Mutating a minibinder against holo-[acyl-carrier-protein] synthase

The surface covered by this binder was a group of helices rich in phenylalanine and arginine, together with a nearby glycine-rich loop. It belonged to holo-[acyl-carrier-protein] synthase from Gammaproteobacteria. The binder, a 79-residue miniprotein, laid its third helix against the target's helices and reached the loop with its first.

Target sequence: MIFGIGTDIVRVARMQQDLDRFGERFAERILTANEMQEFRRNAGKANFLARRFAAKEAAVKALGTGFSQGVQLHDIEVAHDAQGKPLLEFRGRAREFMREKSITVSHISLADEQDHAVAFVTLETG

Starting binder sequence: SGGVAGNYKDPEFQAIYAIFQELESQASRAASRGDRREKRRIYREMERIKRILVSIVPESIRADVREDLEIFLNLVANI

This is the structural model for those sequences.
Amino acid sequence: MIFGIGTDIVRVARMQQDLDRFGERFAERILTANEMQEFRRNAGKANFLARRFAAKEAAVKALGTGFSQGVQLHDIEVAHDAQGKPLLEFRGRAREFMREKSITVSHISLADEQDHAVAFVTLETG
Amino acid sequence: SGGVAGNYKDPEFQAIYAIFQELESQASRAASRGDRREKRRIYREMERIKRILVSIVPESIRADVREDLEIFLNLVANI
Repeated sequence: MIFGIGTDIVRVARMQQDLDRFGERFAERILTANEMQEFRRNAGKANFLARRFAAKEAAVKALGTGFSQGVQLHDIEVAHDAQGKPLLEFRGRAREFMREKSITVSHISLADEQDHAVAFVTLETG
Repeated sequence: SGGVAGNYKDPEFQAIYAIFQELESQASRAASRGDRREKRRIYREMERIKRILVSIVPESIRADVREDLEIFLNLVANI
């Protein structure tokens, strides 16, 4: 059963502006430690941030919480399977909320162009 | 985790900082339901609270506190 859906669109230029102004402190507010390792190796840093921010925004929209009720950006991590397909990993309060609502499955699709990143997330109950 | 702002252990600062954090949560909920007008109203209130928070910290950490709070505001602007 579909619990919720979420979509988000992020302007790459906005990520670039904040990255230029605040450096890695900005990225660290969005990204987990694992994601920061990937970020540091990635040449397209603003695009990378835009994709990850869009993914986490879409996820919390699908949860119906936003970044409220203790759910934080670092609770959500974007990982990839062996074929490079994006996956969401939930921890902390986001994981607890999913357990409370019997949410057992998540799906994500990411797309980006030069100017924008788009994420779409669905969550399912078991 | 709150960076320099979250670690400043002044009771008055922490009380006002909690209001700022609650407004961020409200902005995120408004954004999640597509209520752009409410998000914008909350964003303006957060800007006002930021100015208060920056004004009451010691000069030695003021730039860092401002930067932390501006990062929060920019994230709200992007949701």

Every structure and binding effect described here was computed, not measured. Each round was built on the current lead, the best design up to that point, and its mutations were kept only if predicted binding improved.

Round 1 made E70P in binder helix 3, where the glutamate formed a salt bridge with target R21 and lay against target F22. Predicted binding was far looser than for the starting design, and the variant could not be placed on the target with confidence. Proline lacks the backbone hydrogen that helps hold a helix together, so it probably distorted the main binding helix.

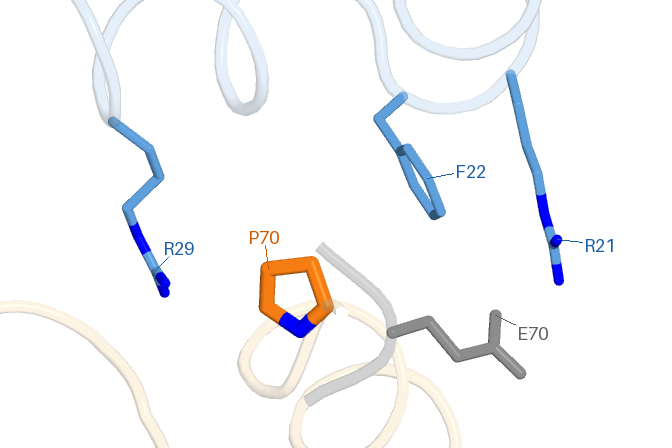
E70P laid onto the earlier design's pose, with the old side chain in gray, the new one in orange and target R21, F22 and R29 in blue. The close-ups each come from a single predicted structure, whose polar contacts are dashed; the discussion ignores those that don't recur across predictions.

Round 2 tried G3R+N74Y. Binder G3 sat in a loop with no lasting target contact, while N74, in helix 3, hydrogen-bonded to target D18. The variant was expected to bind less tightly than the current lead, and no reliable pose emerged. The tyrosine ring may have crowded the interface, but the effects of the two mutations could not be separated.

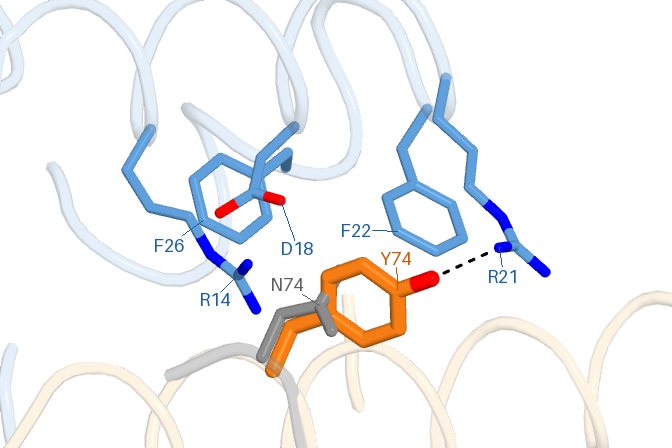
N74Y with target R14, D18, R21, F22 and F26.

Round 3 made N78M at the end of helix 3, where the asparagine rested on target M15 and F53. Against the current lead, this was predicted to give a better binder, and it was carried forward. The methionine kept those neighbors and also reached target R14 and F26. A longer, flexible, nonpolar side chain probably suited this largely hydrophobic patch better than a short amide.

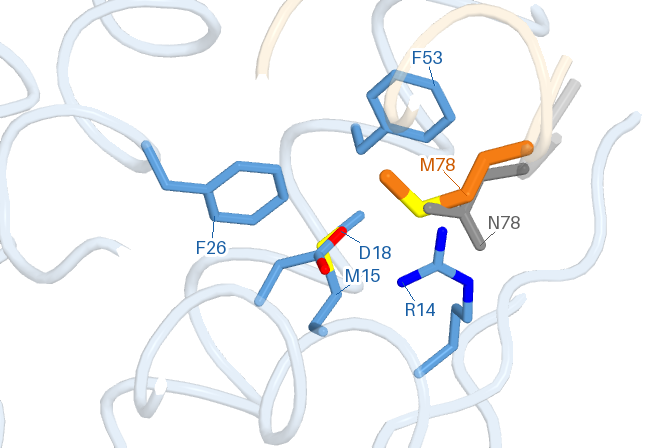
N78M with target R14, M15, D18, F26 and F53.

Round 4 tried G2L in the binder's N-terminal loop, where the glycine had no consistent partner on the target. Modelled binding was on par with the current lead. The leucine found no partner either, which likely explained the lack of effect.

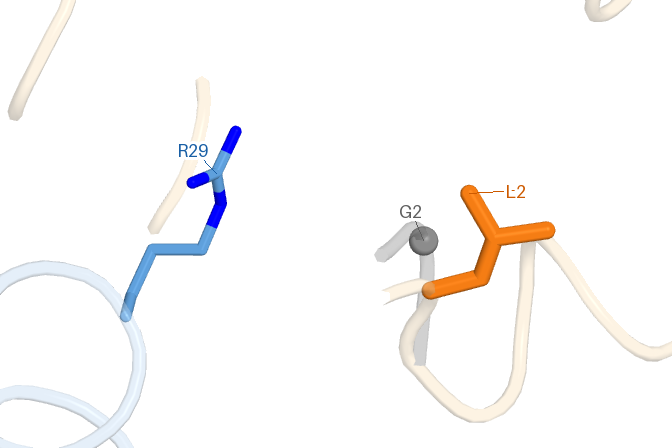
G2L with target R29.

Round 5 made E70F, replacing the glutamate that paired with target R21 and touched F22. The variant was expected to hold the target less tightly than the current lead. The new ring lay against both target residues but could not form a salt bridge. These contact changes alone did not establish the cause of the decline.

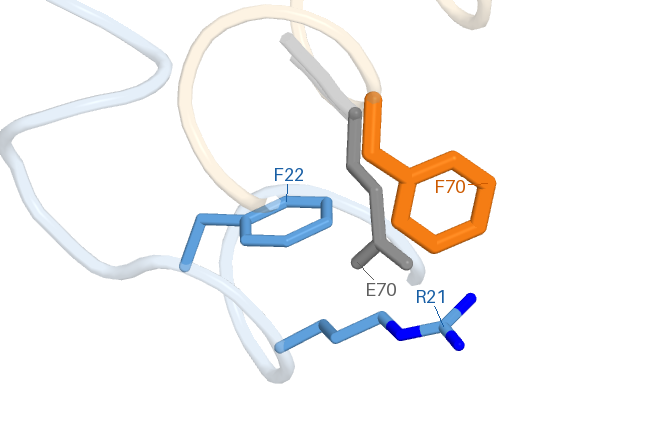
E70F with target R21 and F22.

Round 6 tried D64E in helix 3, where the aspartate met target R25 through a salt bridge and a backbone hydrogen bond. The mutation was predicted to leave binding about unchanged. The longer glutamate only grazed that arginine. Binder E67 and D68 had also paired with it from the start, so they may have made this contact dispensable.

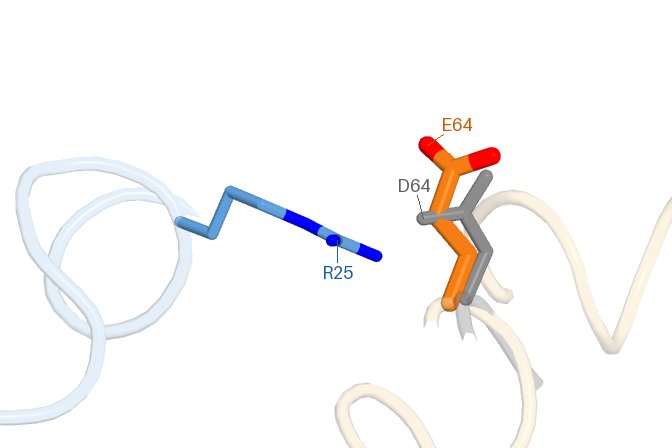
D64E with target R25.

Round 7 made F72T in helix 3, where the phenylalanine leaned on target R29. Computed binding was tighter than for the current lead, and the mutation joined N78M. The threonine hydrogen-bonded to the same arginine, suggesting that a small hydroxyl-bearing side chain matched this charged neighbor better than a bulky ring.

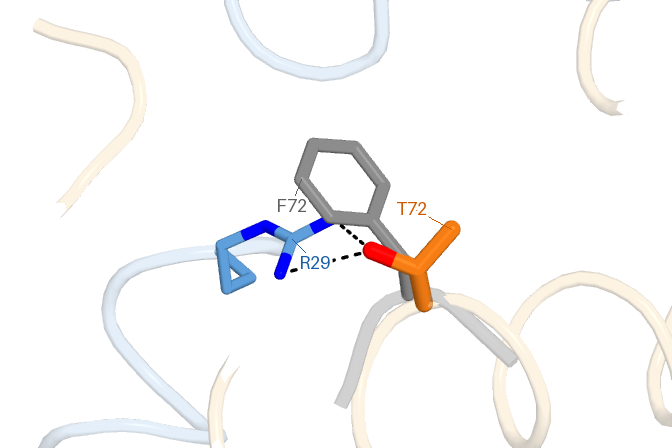
F72T with target R29.

Round 8 tried I71W, at a helix 3 isoleucine nestled among target F22, R25, F26 and R29. The variant was expected to bind far less tightly than the current lead. Its position on the target was uncertain, so no new contacts could be assigned. Tryptophan was probably too large for the space that isoleucine filled.

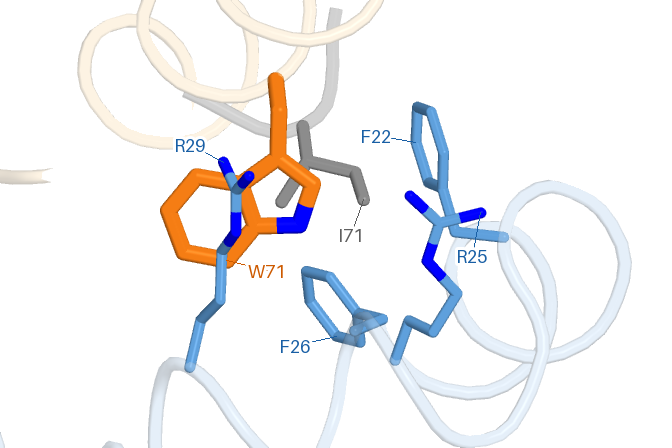
I71W with target F22, R25, F26 and R29.

Round 9 made E70K, reversing the charge of the glutamate paired with target R21. Against the current lead, the prediction was an essentially unchanged binder. The lysine touched target F22 and brought its positive charge close to that of the arginine. Tolerance of this arrangement suggested that the salt bridge contributed little, as often happens where water competes for charged groups.

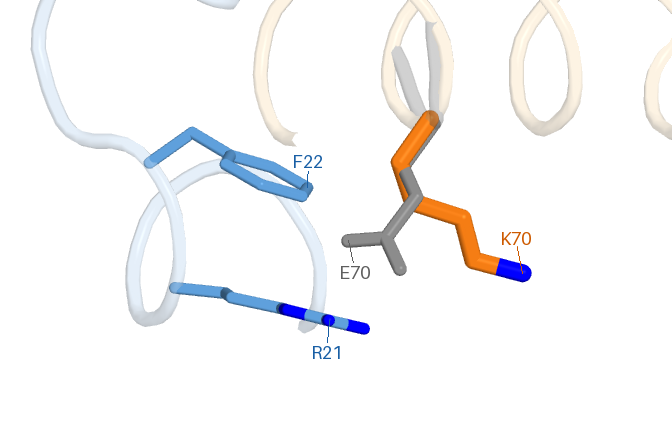
E70K with target R21 and F22.

Round 10 tried N74Q, lengthening the side chain that hydrogen-bonded to target D18. Predicted affinity was level with the current lead. The glutamine rested against target D18 and F22 without the hydrogen bond. Either that bond mattered little or the added packing offset its loss.

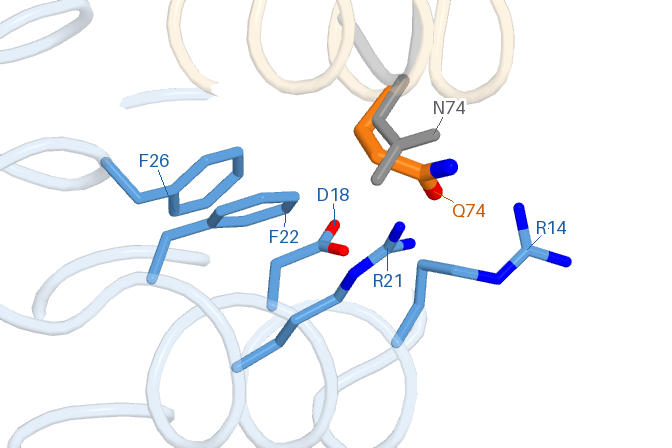
N74Q with target R14, D18, R21, F22 and F26.

Round 11 made L75W in helix 3, where the leucine contacted target F26, R29, I30 and F53. The variant was expected to bind much more weakly than the current lead. The tryptophan kept only target F53 from that group and met F67 and L73 instead. Binder D68 lost its backbone hydrogen bond with target R29, while binder E24 gained a salt bridge to that arginine and binder N74 a backbone hydrogen bond with target R14. The large ring apparently did not fit the leucine's site and forced a rearrangement that the new polar contacts could not repay.

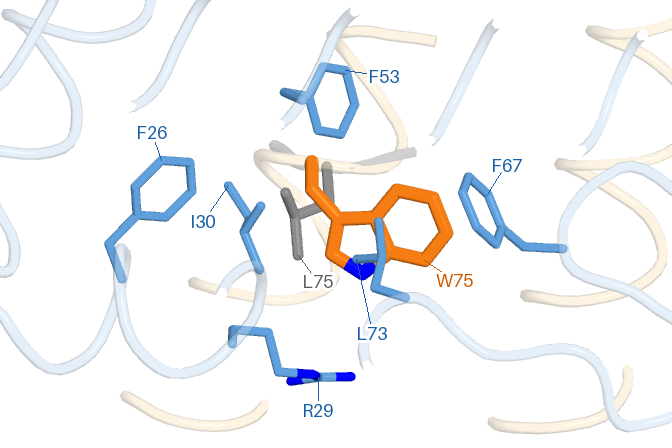
L75W with target F26, R29, I30, F53, F67 and L73.

Round 12 tried R37A in binder helix 2, where the arginine made no sustained contact with the target. Binding was predicted to stay about the same. The alanine also remained out of contact, so the interface presumably lost nothing.

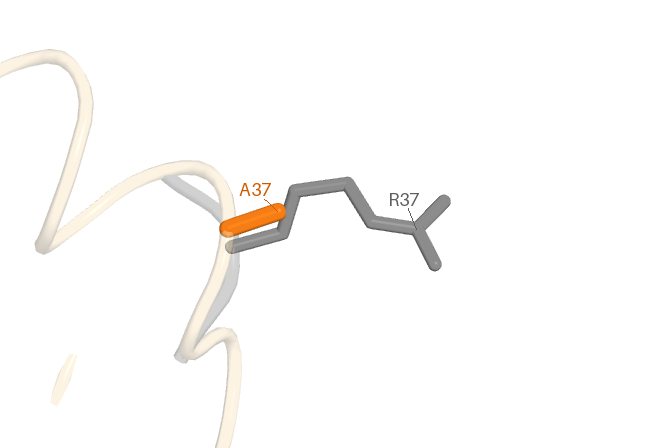
R37A, with no target residue near enough to be drawn.

Round 13 made S28D+I79R. Binder S28, in helix 1, touched target F67 and hydrogen-bonded to its backbone, while the C-terminal I79 lay on target F53 and E57. Modelled binding was on par with the current lead. The aspartate still touched target F67 but lost the hydrogen bond, and the arginine added F67 to the isoleucine's contacts. Elsewhere, binder R29 left target S68, and binder L75 left target F53. Gains and losses may have balanced, or all may have been small.

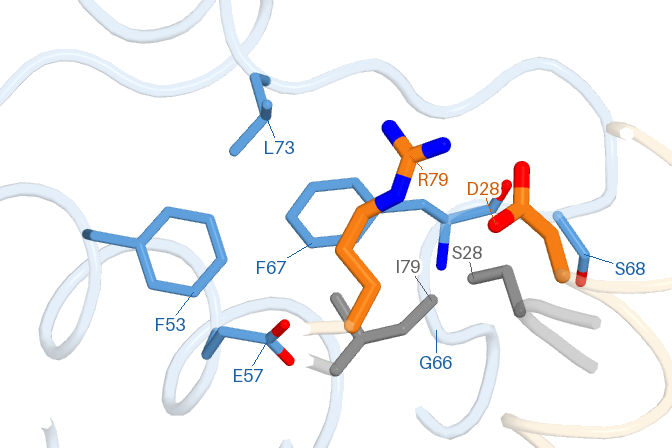
S28D+I79R with target F53, E57, G66, F67, S68 and L73.

Round 14 tried R66K, at a helix 3 position with no regular target partner. The variant was expected to bind about as well as the current lead. Lysine preserved the charge and likewise stayed off the target, which probably made the exchange harmless.

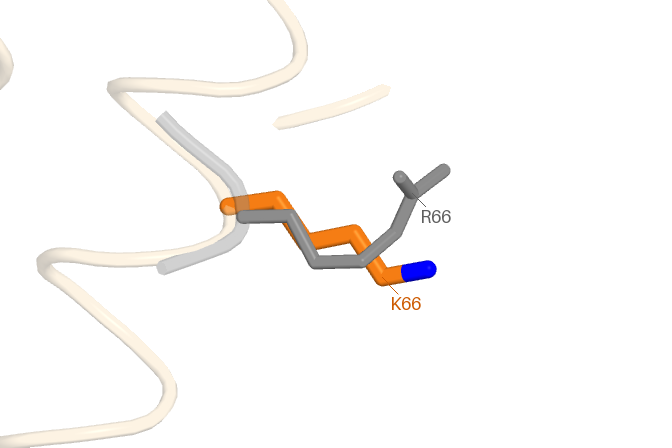
R66K, with no target residue near enough to be drawn.

Round 15 made S28I, replacing the serine that hydrogen-bonded to the backbone of target F67. Against the current lead, it was predicted to make little difference. The isoleucine lay against target F67 and S68 without that bond. Binder R29 lost contact with target S68, binder L75 with target F53, and binder D68 gave up its backbone hydrogen bond with target R29. The new packing on the loop may have compensated.

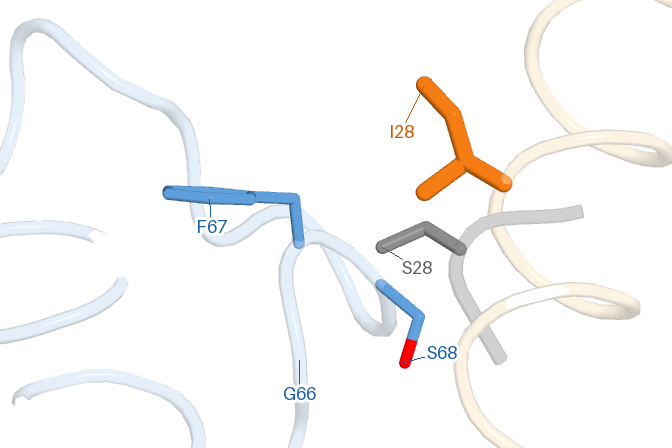
S28I with target G66, F67 and S68.

Round 16 tried I79R alone, at the terminal residue that touched target F53 and E57. Computed affinity roughly matched the current lead. The arginine formed a salt bridge with target E57 and exchanged contact with F53 for F67. At a chain end, the cost of immobilizing a long side chain and stripping its water could have cancelled the benefit of the ion pair.

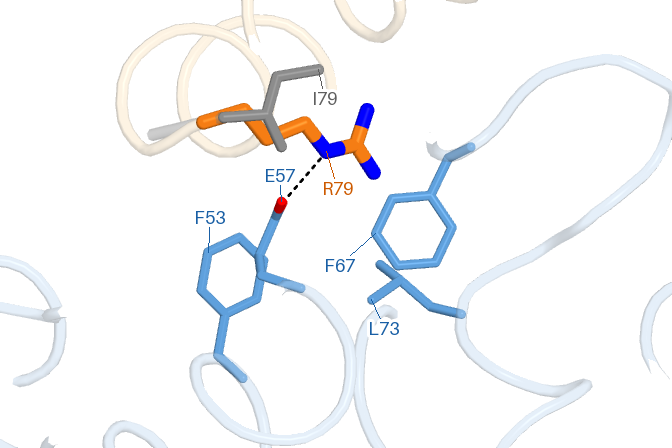
I79R with target F53, E57, F67 and L73.

Round 17 made E70M, at the glutamate bridged to target R21. The variant was expected to bind far less tightly than the current lead. The methionine touched target F22, and over in helix 1, binder S28 and R29 lost their hold on target F67 and S68. Release of that loop may have contributed, but the local contacts did not explain so large a drop, since lysine had given up the same salt bridge without penalty.

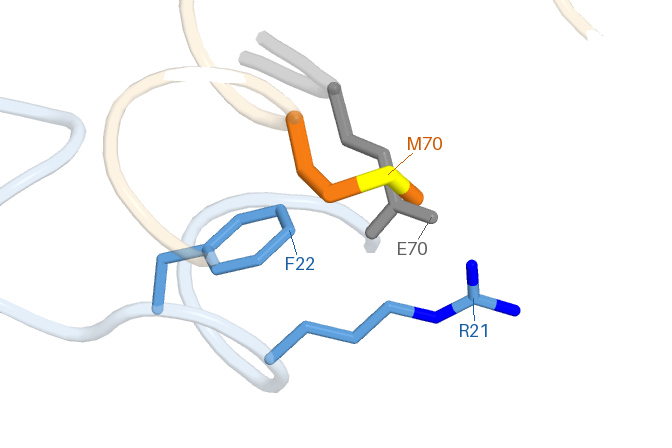
E70M with target R21 and F22.

Round 18 tried S32Q+N74A. Binder S32, in helix 1, only brushed target G66, while N74 hydrogen-bonded to target D18. Against the current lead, the pair was predicted to make a better binder, and both mutations were kept. The glutamine lay against target K61 and G64 and hydrogen-bonded to the K61 backbone. The alanine made only glancing contact with target R14, D18, F22 and F26. Longer reach from helix 1, reduced bulk on helix 3, or both could have helped, as neither mutation was tested alone.

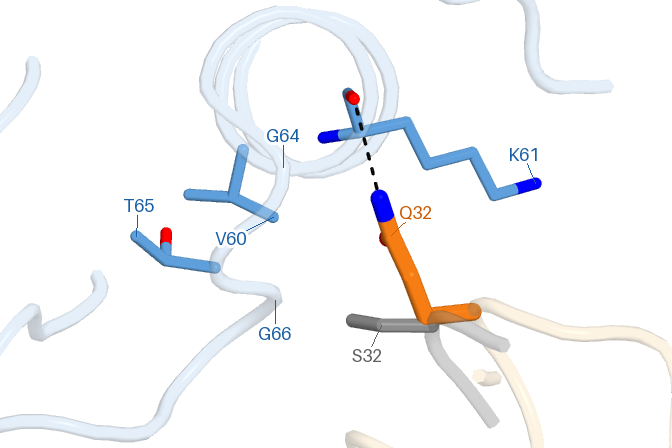
S32Q with target V60, K61, G64, T65 and G66.

Round 19 made E70L, where the glutamate paired with target R21 and rested on F22. Predicted binding was on par with the current lead. The leucine retained only the contact with target F22, again suggesting that the salt bridge was not essential.

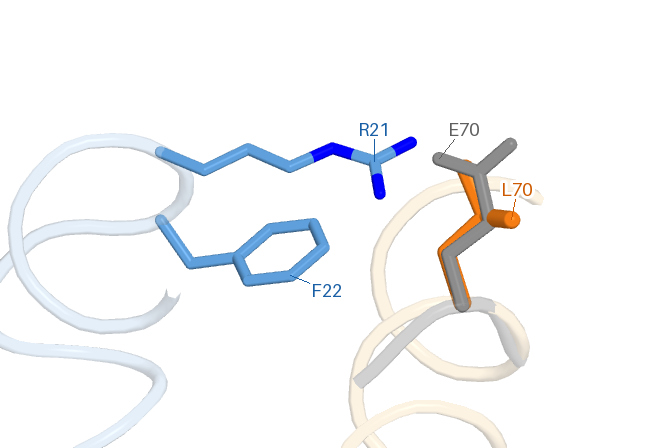
E70L with target R21 and F22.

The best design overall was the lead from round 18, S32Q+F72T+N74A+N78M. It was predicted to bind far better than the starting design, with a confidently modelled interface.

Final binder sequence: SGGVAGNYKDPEFQAIYAIFQELESQASRAAQRGDRREKRRIYREMERIKRILVSIVPESIRADVREDLEITLALVAMI

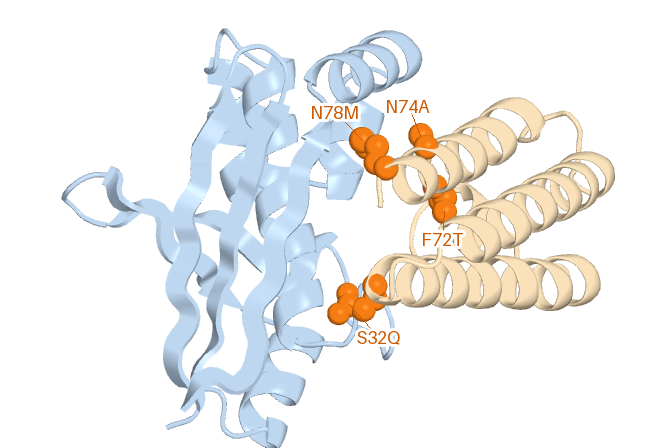
The whole final complex, with the target in pale blue, the binder in pale orange and the side chains that differ from the start as orange spheres.

For this target, the predictions favored a helix carrying medium-sized nonpolar side chains. Binder I71 sat among target F22, R25, F26 and R29, binder L75 against target F26, R29, I30 and L73, and binder M78 against target R14, M15, F26 and F53. Polar partners bordered this core, with the acidic binder E67 and D68 meeting target R25, and threonine preferred to phenylalanine at binder position 72, beside target R29. On helix 1, binder S28 and Q32 hydrogen-bonded to the target's backbone in and near its loop. The serine was replaceable, and the glutamine was favored in combination with alanine at binder position 74.

The predictions argued against tryptophan at binder positions 71 and 75 and, less certainly, tyrosine at 74. Position 70 accepted glutamate, lysine or leucine but fared poorly with proline, phenylalanine or methionine, following no simple rule of charge or size. Mutations away from the interface and an added salt bridge at the C-terminus brought no predicted gain.